User: My target is a beta-ketoacyl synthase N-terminal domain-containing protein from unclassified Opitutaceae: MLTAYIQAAHVEDPGDEEPAATRERLKDRFPRGATRRMTQLGLLVGSVMEPLAPTENDTLVYASEYAESRALEGFLDSFPSASPTLFQTSIHPSAVQQFLIQRQQAVRTFFPMTGRENLVAHALQVALLADTPRSLVCGGEERGTWLLQNGVASARTFAFSLSLTKEPGNAIGELSLSETDPAPGELNLLRFFQALRDREPLLLNAAPALRLTLSWR

My starting binder is this nanobody: QVQLQESGGGLVQAGGSLRLSCAASGQTYNILLMGWFRQAPGKEREFVALIVFIIDRTYYADSVQGRFTISRDNAETTVYLQMNSLKPEDTAVYYCAALAFGFGSYGGFAAYWGQGTQVTVSS

Predicted starting complex, target first:
Amino acid sequence: MLTAYIQAAHVEDPGDEEPAATRERLKDRFPRGATRRMTQLGLLVGSVMEPLAPTENDTLVYASEYAESRALEGFLDSFPSASPTLFQTSIHPSAVQQFLIQRQQAVRTFFPMTGRENLVAHALQVALLADTPRSLVCGGEERGTWLLQNGVASARTFAFSLSLTKEPGNAIGELSLSETDPAPGELNLLRFFQALRDREPLLLNAAPALRLTLSWR
Amino acid sequence: QVQLQESGGGLVQAGGSLRLSCAASGQTYNILLMGWFRQAPGKEREFVALIVFIIDRTYYADSVQGRFTISRDNAETTVYLQMNSLKPEDTAVYYCAALAFGFGSYGGFAAYWGQGTQVTVSS
């Protein structure tokens, strides 16, 4: 059994807010001029990460099922006019990396995670097995446009962050992972976000052989 | 990780044809698109053609539109570039490229490149 105490949890649930509106709403949360090159998801993740004040002593886990699929839409819309440099240097930083770059902030260890199967379970395992005093977990999705109909983009925009410690402190909640007999996993990133947003307890299989208990105080 | 291997380059006279192949191996199910770029001596690498797997859409540079055709073999994750009506200006090293989700230190998109294959079109 792996256990961690939730010291803080922050969420962004902007609904149908357009990227330009997100940028205007959040611009004062970032250094002057920093938001110009950030995506909507970068701004949302950055805003939920800022209160956690990441340090070089933290483990950071970033989880997104569809990653930067809205940025992929924009990339594809540029063809055939796209410059060769765009493709040749098409390393598109994750949302949380955009935030860290703007702050020139390092962490001890960084685990960017993506995929659609068992993502939350694996992200929490990494965070709970880390040997740093504090583990930070963040994630989210940015709603797609035309790629959405192809099943390769999220239907929702949201972001979250968690601060996890091995000691109780003044915790606002608790997470536990334990091995269990195989059964279908029931947890995706949206469902986990909703539990954080609503302070909803969870008792379910986060992956086929992994049971999650989430409780709040 | 994704590995790309090009083949099919060579010497051809103007007006001739060549077919380039690029085979992808490794973690290929995350590949979203593959394509071709080229670099002539002393010039910057330029876009030639692209095929986007998830929507089966192709794109071409204006300089090759109507002469080149990109296609794929779904069974083996292999992409082809059929080059017809070749001109001396098409002389370049042709690079295969792929874009895949979320591997490496960035967590976003990553680009993968082949080592290139020479195409020489003589007048």
């Amino acid at each position: 059994m792996l256990t961690a105490y939730i010291q803080a949890a922050h969420v962004e649930d902007p609904g149908d807010e357009e990227p330009a509106a997100t940028r205007e709403r959040l611009k004062d949360r970032f250094p002057r001029g920093a938001t110009r090159r950030m995506t909507q998801l970068g701004l949302l993740v950055g805003s939920v990460m800022e209160p956690l004040a990441p340090t070089e002593n933290d483990t950071l886990v970033y989880a997104s099922e569809y990653a930067e699929s809205r940025a992929l839409e924009g990339f594809l819309d540029s063809f055939p006019s796209a410059s060769p440099t765009l493709f040749q240097t098409s390393i598109h930083p994750s949302a949380v990396q955009q935030f860290l770059i703007q702050r020139q902030q390092a962490v001890r260890t960084f685990f960017p995670m993506t995929g659609r199967e068992n993502l939350v379970a694996h992200a929490l395992q990494v965070a709970l097995l880390a040997d740093t005093p504090r583990s930070l977990v963040c994630g989210g999705e940015e709603r797609g446009t035309w790629l959405l109909q192809n099943g390769v983009a999220s239907a929702r925009t949201f972001a979250f962050s968690l601060s996890l410690t091995k000691e109780p402190g003044n915790a606002i909640g608790e997470l536990s992972l334990s091995e269990t007999d195989p059964a279908p996993g029931e947890l995706n990133l949206l469902r986990f976000f909703q539990a954080l947003r609503d302070r909803e307890p969870l008792l379910l299989n986060a992956a086929p052989a992994l049971r999650l208990t989430l409780s709040w105080r | 990780q994704v590995q790309l291997q090009e083949s099919g380059g060579g010497l051809v006279q103007a007006g001739g044809s060549l077919r380039l192949s690029c085979a992808a191996s490794g973690q290929t199910y995350n590949i979203l698109l593959m394509g071709w770029f080229r670099q002539a001596p002393g010039k910057e690498r330029e876009f030639v053609a692209l095929i986007v797997f998830i929507i089966d859409r192709t794109y071409y540079a204006d300089s090759v539109q109507g002469r080149f055709t990109i296609s794929r073999d779904n069974a083996e994750t292999t992409v082809y570039l059929q080059m017809n009506s070749l001109k001396p200006e098409d002389t370049a090293v042709y690079y295969c490229a792929a874009l895949a989700f979320g591997f490496g230190s960035y967590g976003g998109f990553a680009a993968y490149w082949g080592q290139g294959t020479q195409v020489t079109v003589s007048s």

How does it sit?

Advisor: Largely on hydrophobic side chains. With each chain numbered sequentially, binder L33, F37, A97, L99, A111 and W113 surround target F87, while binder F47, L50 and Y59 meet target F79. CDR2 reaches target W146 and V152, and CDR3 lies against target I91 and H92. All structures and binding outcomes here are computed, not measured.

User: What happens with L to F at position 33, Y to K at position 59 and G to S at position 102?

Advisor: Predicted binding is far weaker, so the starting design remains the incumbent, the best so far. No reliable pose emerges. Losing the binder's Y59 ring against target F79 may contribute.

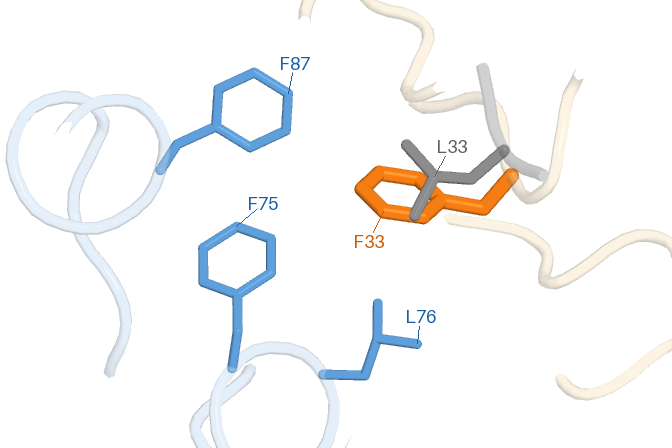
L to F at position 33, old side chain gray and new orange, with target F75, L76 and F87 in blue. Only one of the repeated predictions is pictured each time, with dashes for its possible hydrogen bonds; only those that persist from model to model count as bonds in the text.

User: And V to R at position 52, G to S at position 104 and F to Y at position 109?

Advisor: This trial gives much weaker predicted binding and no dependable pose. Binder V52 rests on target L76, a nonpolar neighbor that probably suits charged arginine poorly.

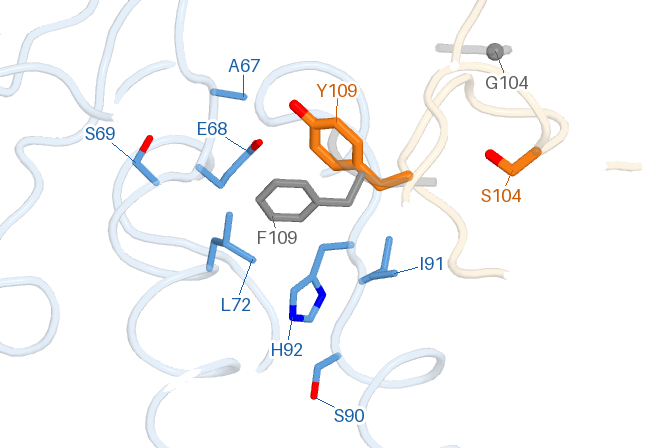
F to Y at position 109 and G to S at position 104, with target E68, L72 and H92.

User: What about L to F at position 33, F to E at position 101 and Y to S at position 106?

Advisor: Predicted binding is again far weaker, with placement uncertain. CDR3 gives up rings that touch target A67 and I91, plausibly costing hydrophobic contact.

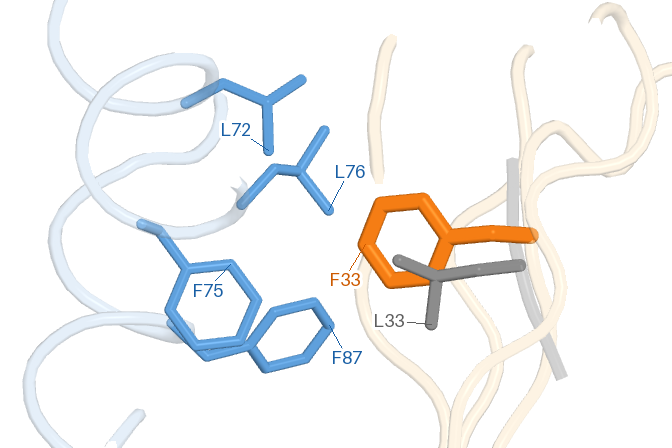
L to F at position 33, with target L72, F75 and F87.

User: I to W at position 54, A to L at position 97 and A to I at position 98?

Advisor: Much weaker binding is predicted, without a trustworthy pose. All three side chains grow, possibly crowding target V152 and F87.

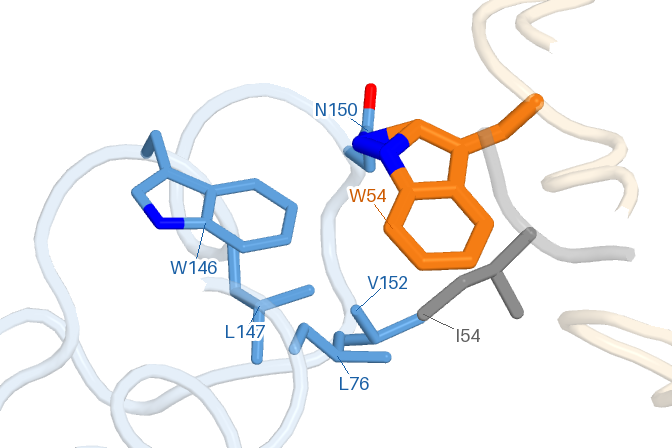
I to W at position 54, with target L147 and V152.

User: L to I at position 50, Y to F at position 106 and A to E at position 110?

Advisor: Predicted binding is stronger, and all three substitutions enter the incumbent. Binder I50 keeps target F79, and binder E110 only grazes target I91. In CDR3, position 106 trades packing on target I91 for a backbone hydrogen bond to target S94. Shedding the hydroxyl may let the loop settle differently, though no substitution is tested alone.

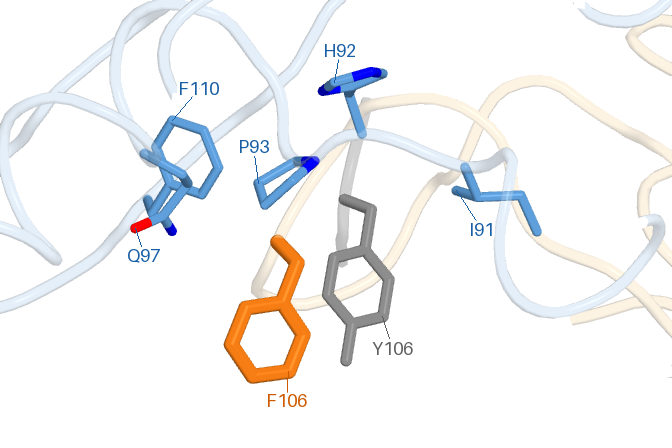
Y to F at position 106, with target I91, Q97 and F110.

User: N to S at position 30, S to V at position 105 and G to F at position 108?

Advisor: Modelled binding is weaker than the incumbent's. Binder F108 gains packing on target Y62, A67, S94 and P112, but the backbone bonds from binder 105 and 106 to target Q97 and S94 disappear. The added bulk may displace the loop. Position 30 makes no lasting contact either way.

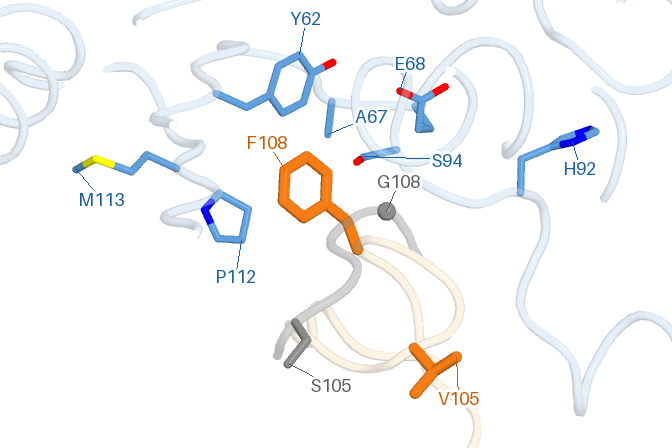
G to F at position 108 and S to V at position 105, with target Y62, S94 and P112.

User: Y to F at position 29, F to R at position 101 and G to F at position 104?

Advisor: These give stronger predicted binding and are all carried forward. Binder R101 hydrogen-bonds to the backbone of target Y66, which a phenylalanine side chain cannot do, and binder F104's backbone bonds to target Q97. The pose shifts, with binder S105 bonding to target S94 and binder F106 meeting target V96. Position 29 has no steady contact, so the gain probably comes from CDR3.

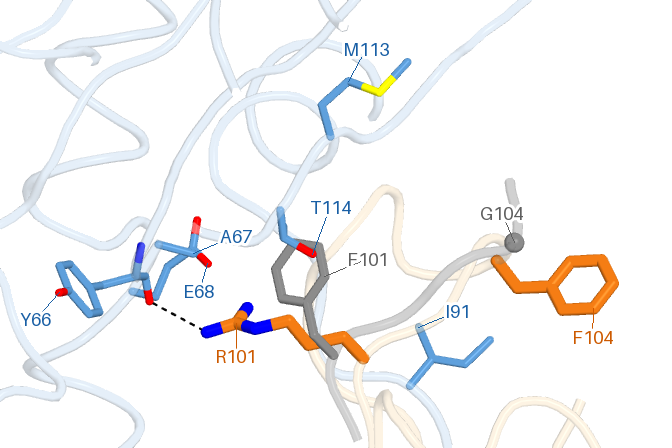
F to R at position 101 and G to F at position 104, with target Y66, A67 and T114.

User: I to F at position 54, Y to L at position 59 and S to N at position 105?

Advisor: Predicted binding becomes far weaker. Binder F54 adds target L72 and L147, and binder N105 bonds to the target backbone at H92 and S94. However, binder R101, F104 and F106 lose their hydrogen bonds, which seemingly outweighs those gains.

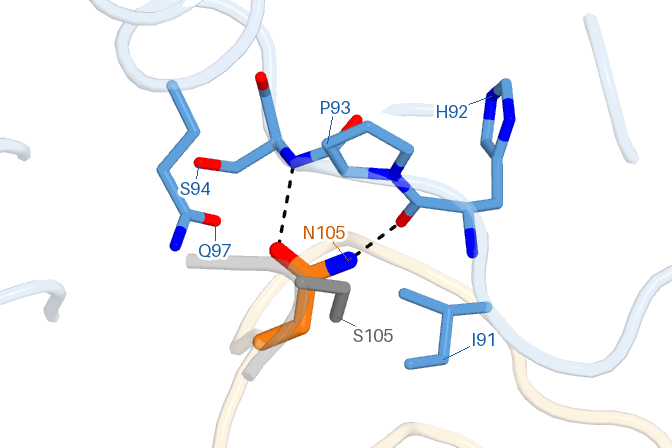
S to N at position 105, with target H92, P93 and S94.

User: F to L at position 103, F to L at position 109 and E to Q at position 110?

Advisor: The prediction is weaker binding. The smaller leucines lose the rings' packing on target P112, L72 and H92. Binder F106 also leaves target V96 and L100, suggesting that CDR3 loosens more widely.

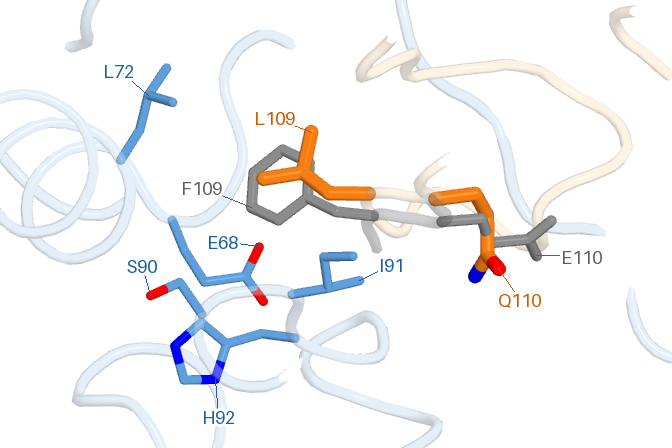
F to L at position 109 and E to Q at position 110, with target L72, I91 and H92.

User: L to W at position 32, Y to W at position 59 and A to M at position 98?

Advisor: Computed binding is weaker. Binder W32 gains target S69 and L72, but binder F109 loses that leucine, perhaps displaced. Binder W59 swaps target F79 for W146, and the bond from binder R101 to target Y66 goes.

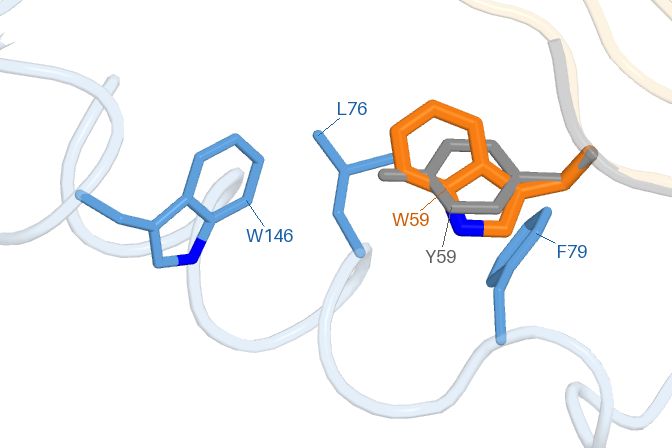
Y to W at position 59, with target F79 and W146.

User: Y to H at position 59, L to S at position 99 and F to Y at position 109?

Advisor: Binding is expected to be weaker. Binder H59 and Y109 keep their partners, whereas the small, polar S99 loses target F75. That gap may matter, as may the lost backbone bond between binder A111 and target S90.

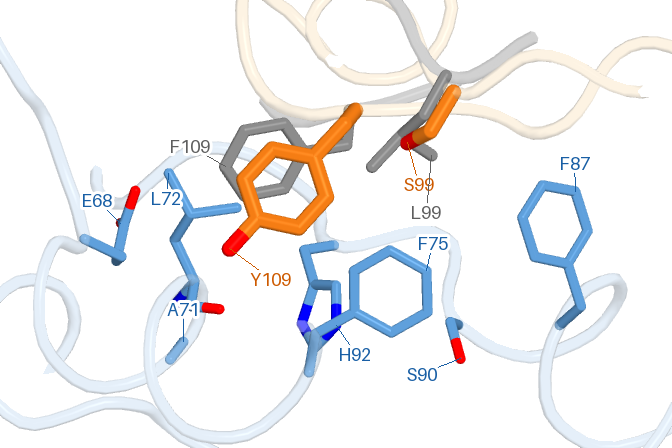
F to Y at position 109 and L to S at position 99, with target F75, F87 and H92.

User: L to F at position 33, A to S at position 98 and A to D at position 111?

Advisor: Predicted binding comes out weaker. The contacts explain little: binder D111 even adds a bond to target S90, although binder F37 loses target P84. Placing a charge beside target F87 could be costly.

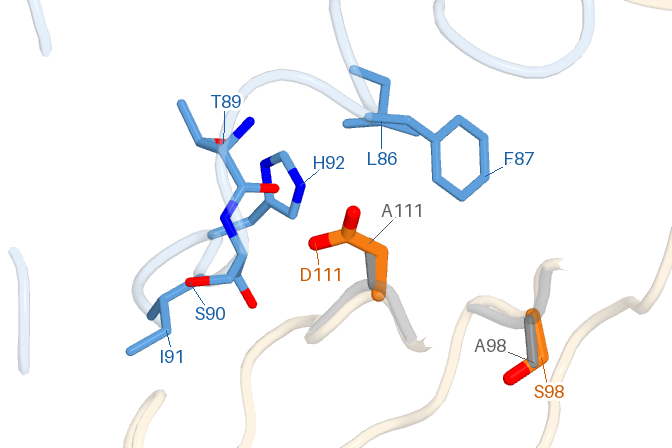
A to D at position 111 and A to S at position 98, with target F87 and S90.

User: I to L at position 50, G to S at position 107 and E to Q at position 110?

Advisor: This variant has weaker predicted binding. Binder L50 still meets target F79, but the pose shifts and binder F104 and S105 lose their bonds to target Q97 and S94. Glycine at 107 may allow a loop shape that side chains disturb.

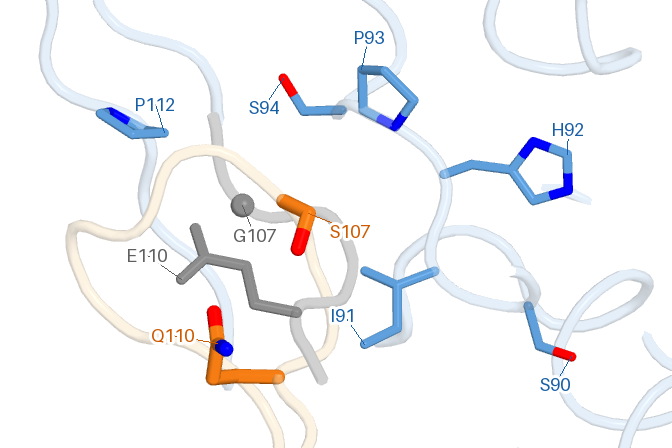
G to S at position 107 and E to Q at position 110, with target I91, H92 and S94.

User: I to D at position 50, I to F at position 55 and A to Q at position 111?

Advisor: Far weaker binding is predicted, and no pose is credible. Aspartate and glutamine would put polar groups against target F79 and F87, probably shedding water with little compensation.

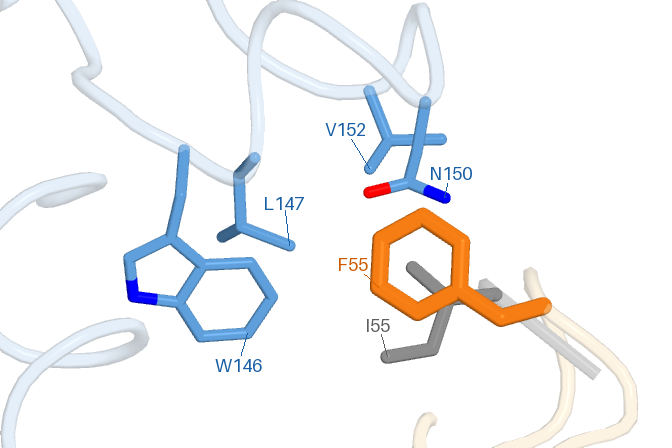
I to F at position 55, laid onto the incumbent's pose, with target W146, L147 and N150.

User: Y to P at position 59, F to I at position 103 and S to N at position 105?

Advisor: Modelled binding is much weaker. Binder I103 loses target P112, and binder N105 bonds to target H92 instead of S94. Backbone bonds to target Q97 and S90 also vanish. Both trials with asparagine at 105 fare badly, though neither isolates it.

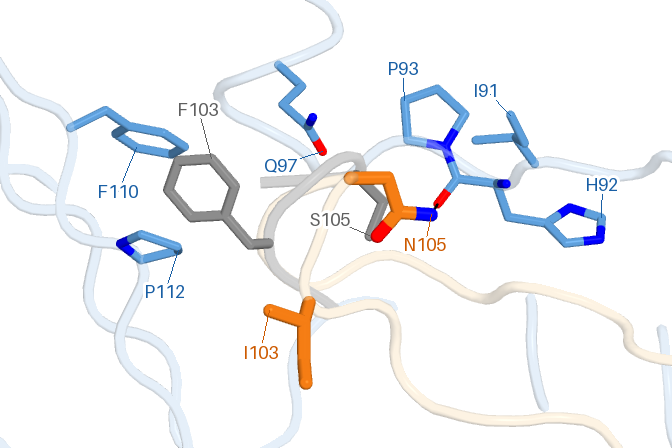
S to N at position 105 and F to I at position 103, with target H92, Q97 and P112.

User: I to V at position 55, G to H at position 107 and F to Y at position 109?

Advisor: Predicted binding is weaker. The shorter binder V55 loses target W146 and L147, and binder Y109 leaves target H92 for Y66 and A67. The pose shifts and new bonds form, but binder F104 and S105 lose theirs to target Q97 and S94, as with serine at 107.

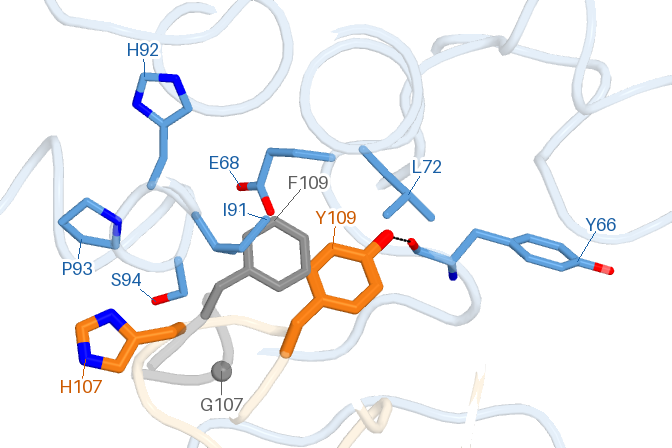
F to Y at position 109 and G to H at position 107, with target Y66, L72 and H92.

User: I to S at position 55, A to F at position 98 and F to M at position 103?

Advisor: The result is far weaker predicted binding, with no reliable placement. Serine probably cannot replace isoleucine against target W146 and L147, and a ring at 98 may strain the base of CDR3.

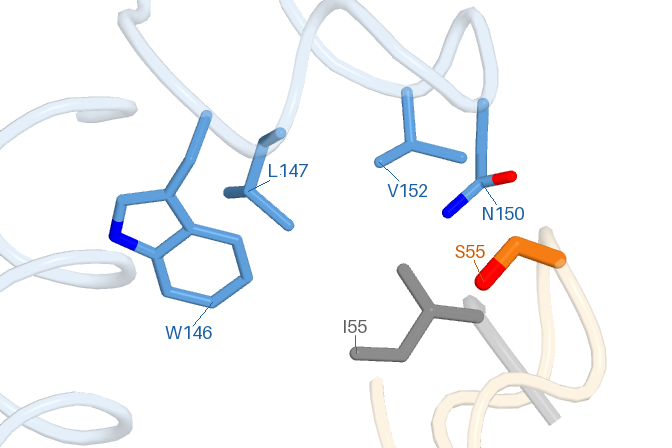
I to S at position 55, with target W146, L147 and N150.

User: L to N at position 33, Y to W at position 59 and F to L at position 104?

Advisor: Binding is computed to be weaker. Binder W59 keeps target F79, and binder L104 keeps the backbone bond to target Q97. The likelier cause is the binder's polar N33, which only brushes target F75 and F87 where leucine packs against them.

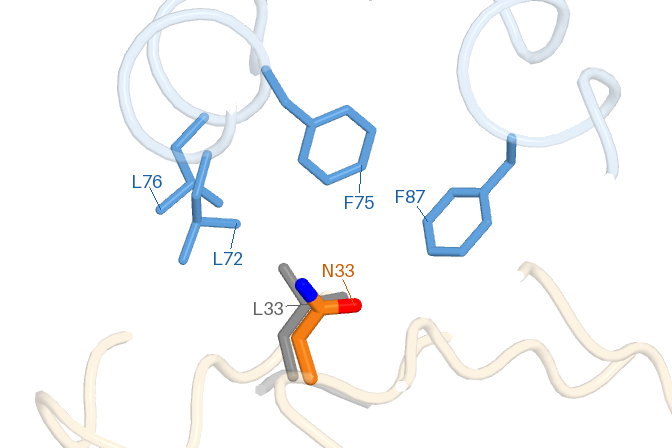
L to N at position 33, with target F75 and F87.

User: Which design is best overall?

Advisor: The incumbent from the seventh trial: QVQLQESGGGLVQAGGSLRLSCAASGQTFNILLMGWFRQAPGKEREFVAIIVFIIDRTYYADSVQGRFTISRDNAETTVYLQMNSLKPEDTAVYYCAALARGFFSFGGFEAYWGQGTQVTVSS

It carries F29, I50, R101, F104, F106 and E110. Its predicted binding is far stronger than the starting design's, with moderate confidence in the interface.

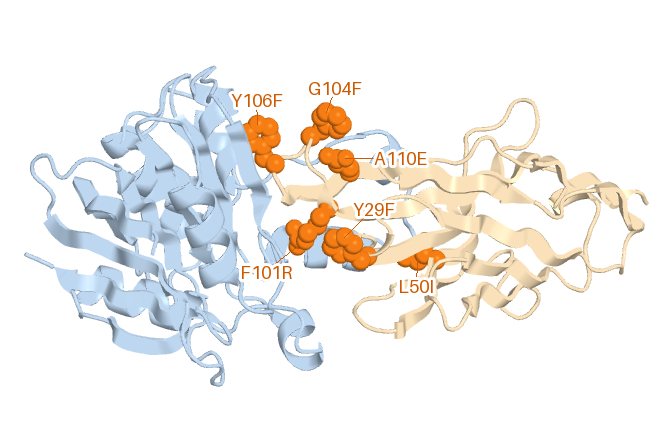
The final complex, target pale blue and binder pale orange, with side chains that differ from the start as orange spheres.

User: What does this target want from a binder?

Advisor: The predictions favor hydrophobic cover for its aromatic residues: binder L33, F37, L99 and W113, with small A97 and A111, around target F87; binder F47, I50 and Y59 on target F79; and aliphatic binder V52, I54 and I55 on target L76, V152 and W146.

In CDR3 they favor rings at 103, 106 and 109, a hydrogen-bond donor such as arginine at 101, serine at 105 and glycines at 107 and 108, with the backbone bonding to target S90, H92, S94 and Q97.

They disfavor polar or charged groups in the hydrophobic patches, and bulk that adds packing at the expense of those backbone bonds. Because the substitutions come in groups, each single-position preference remains an inference.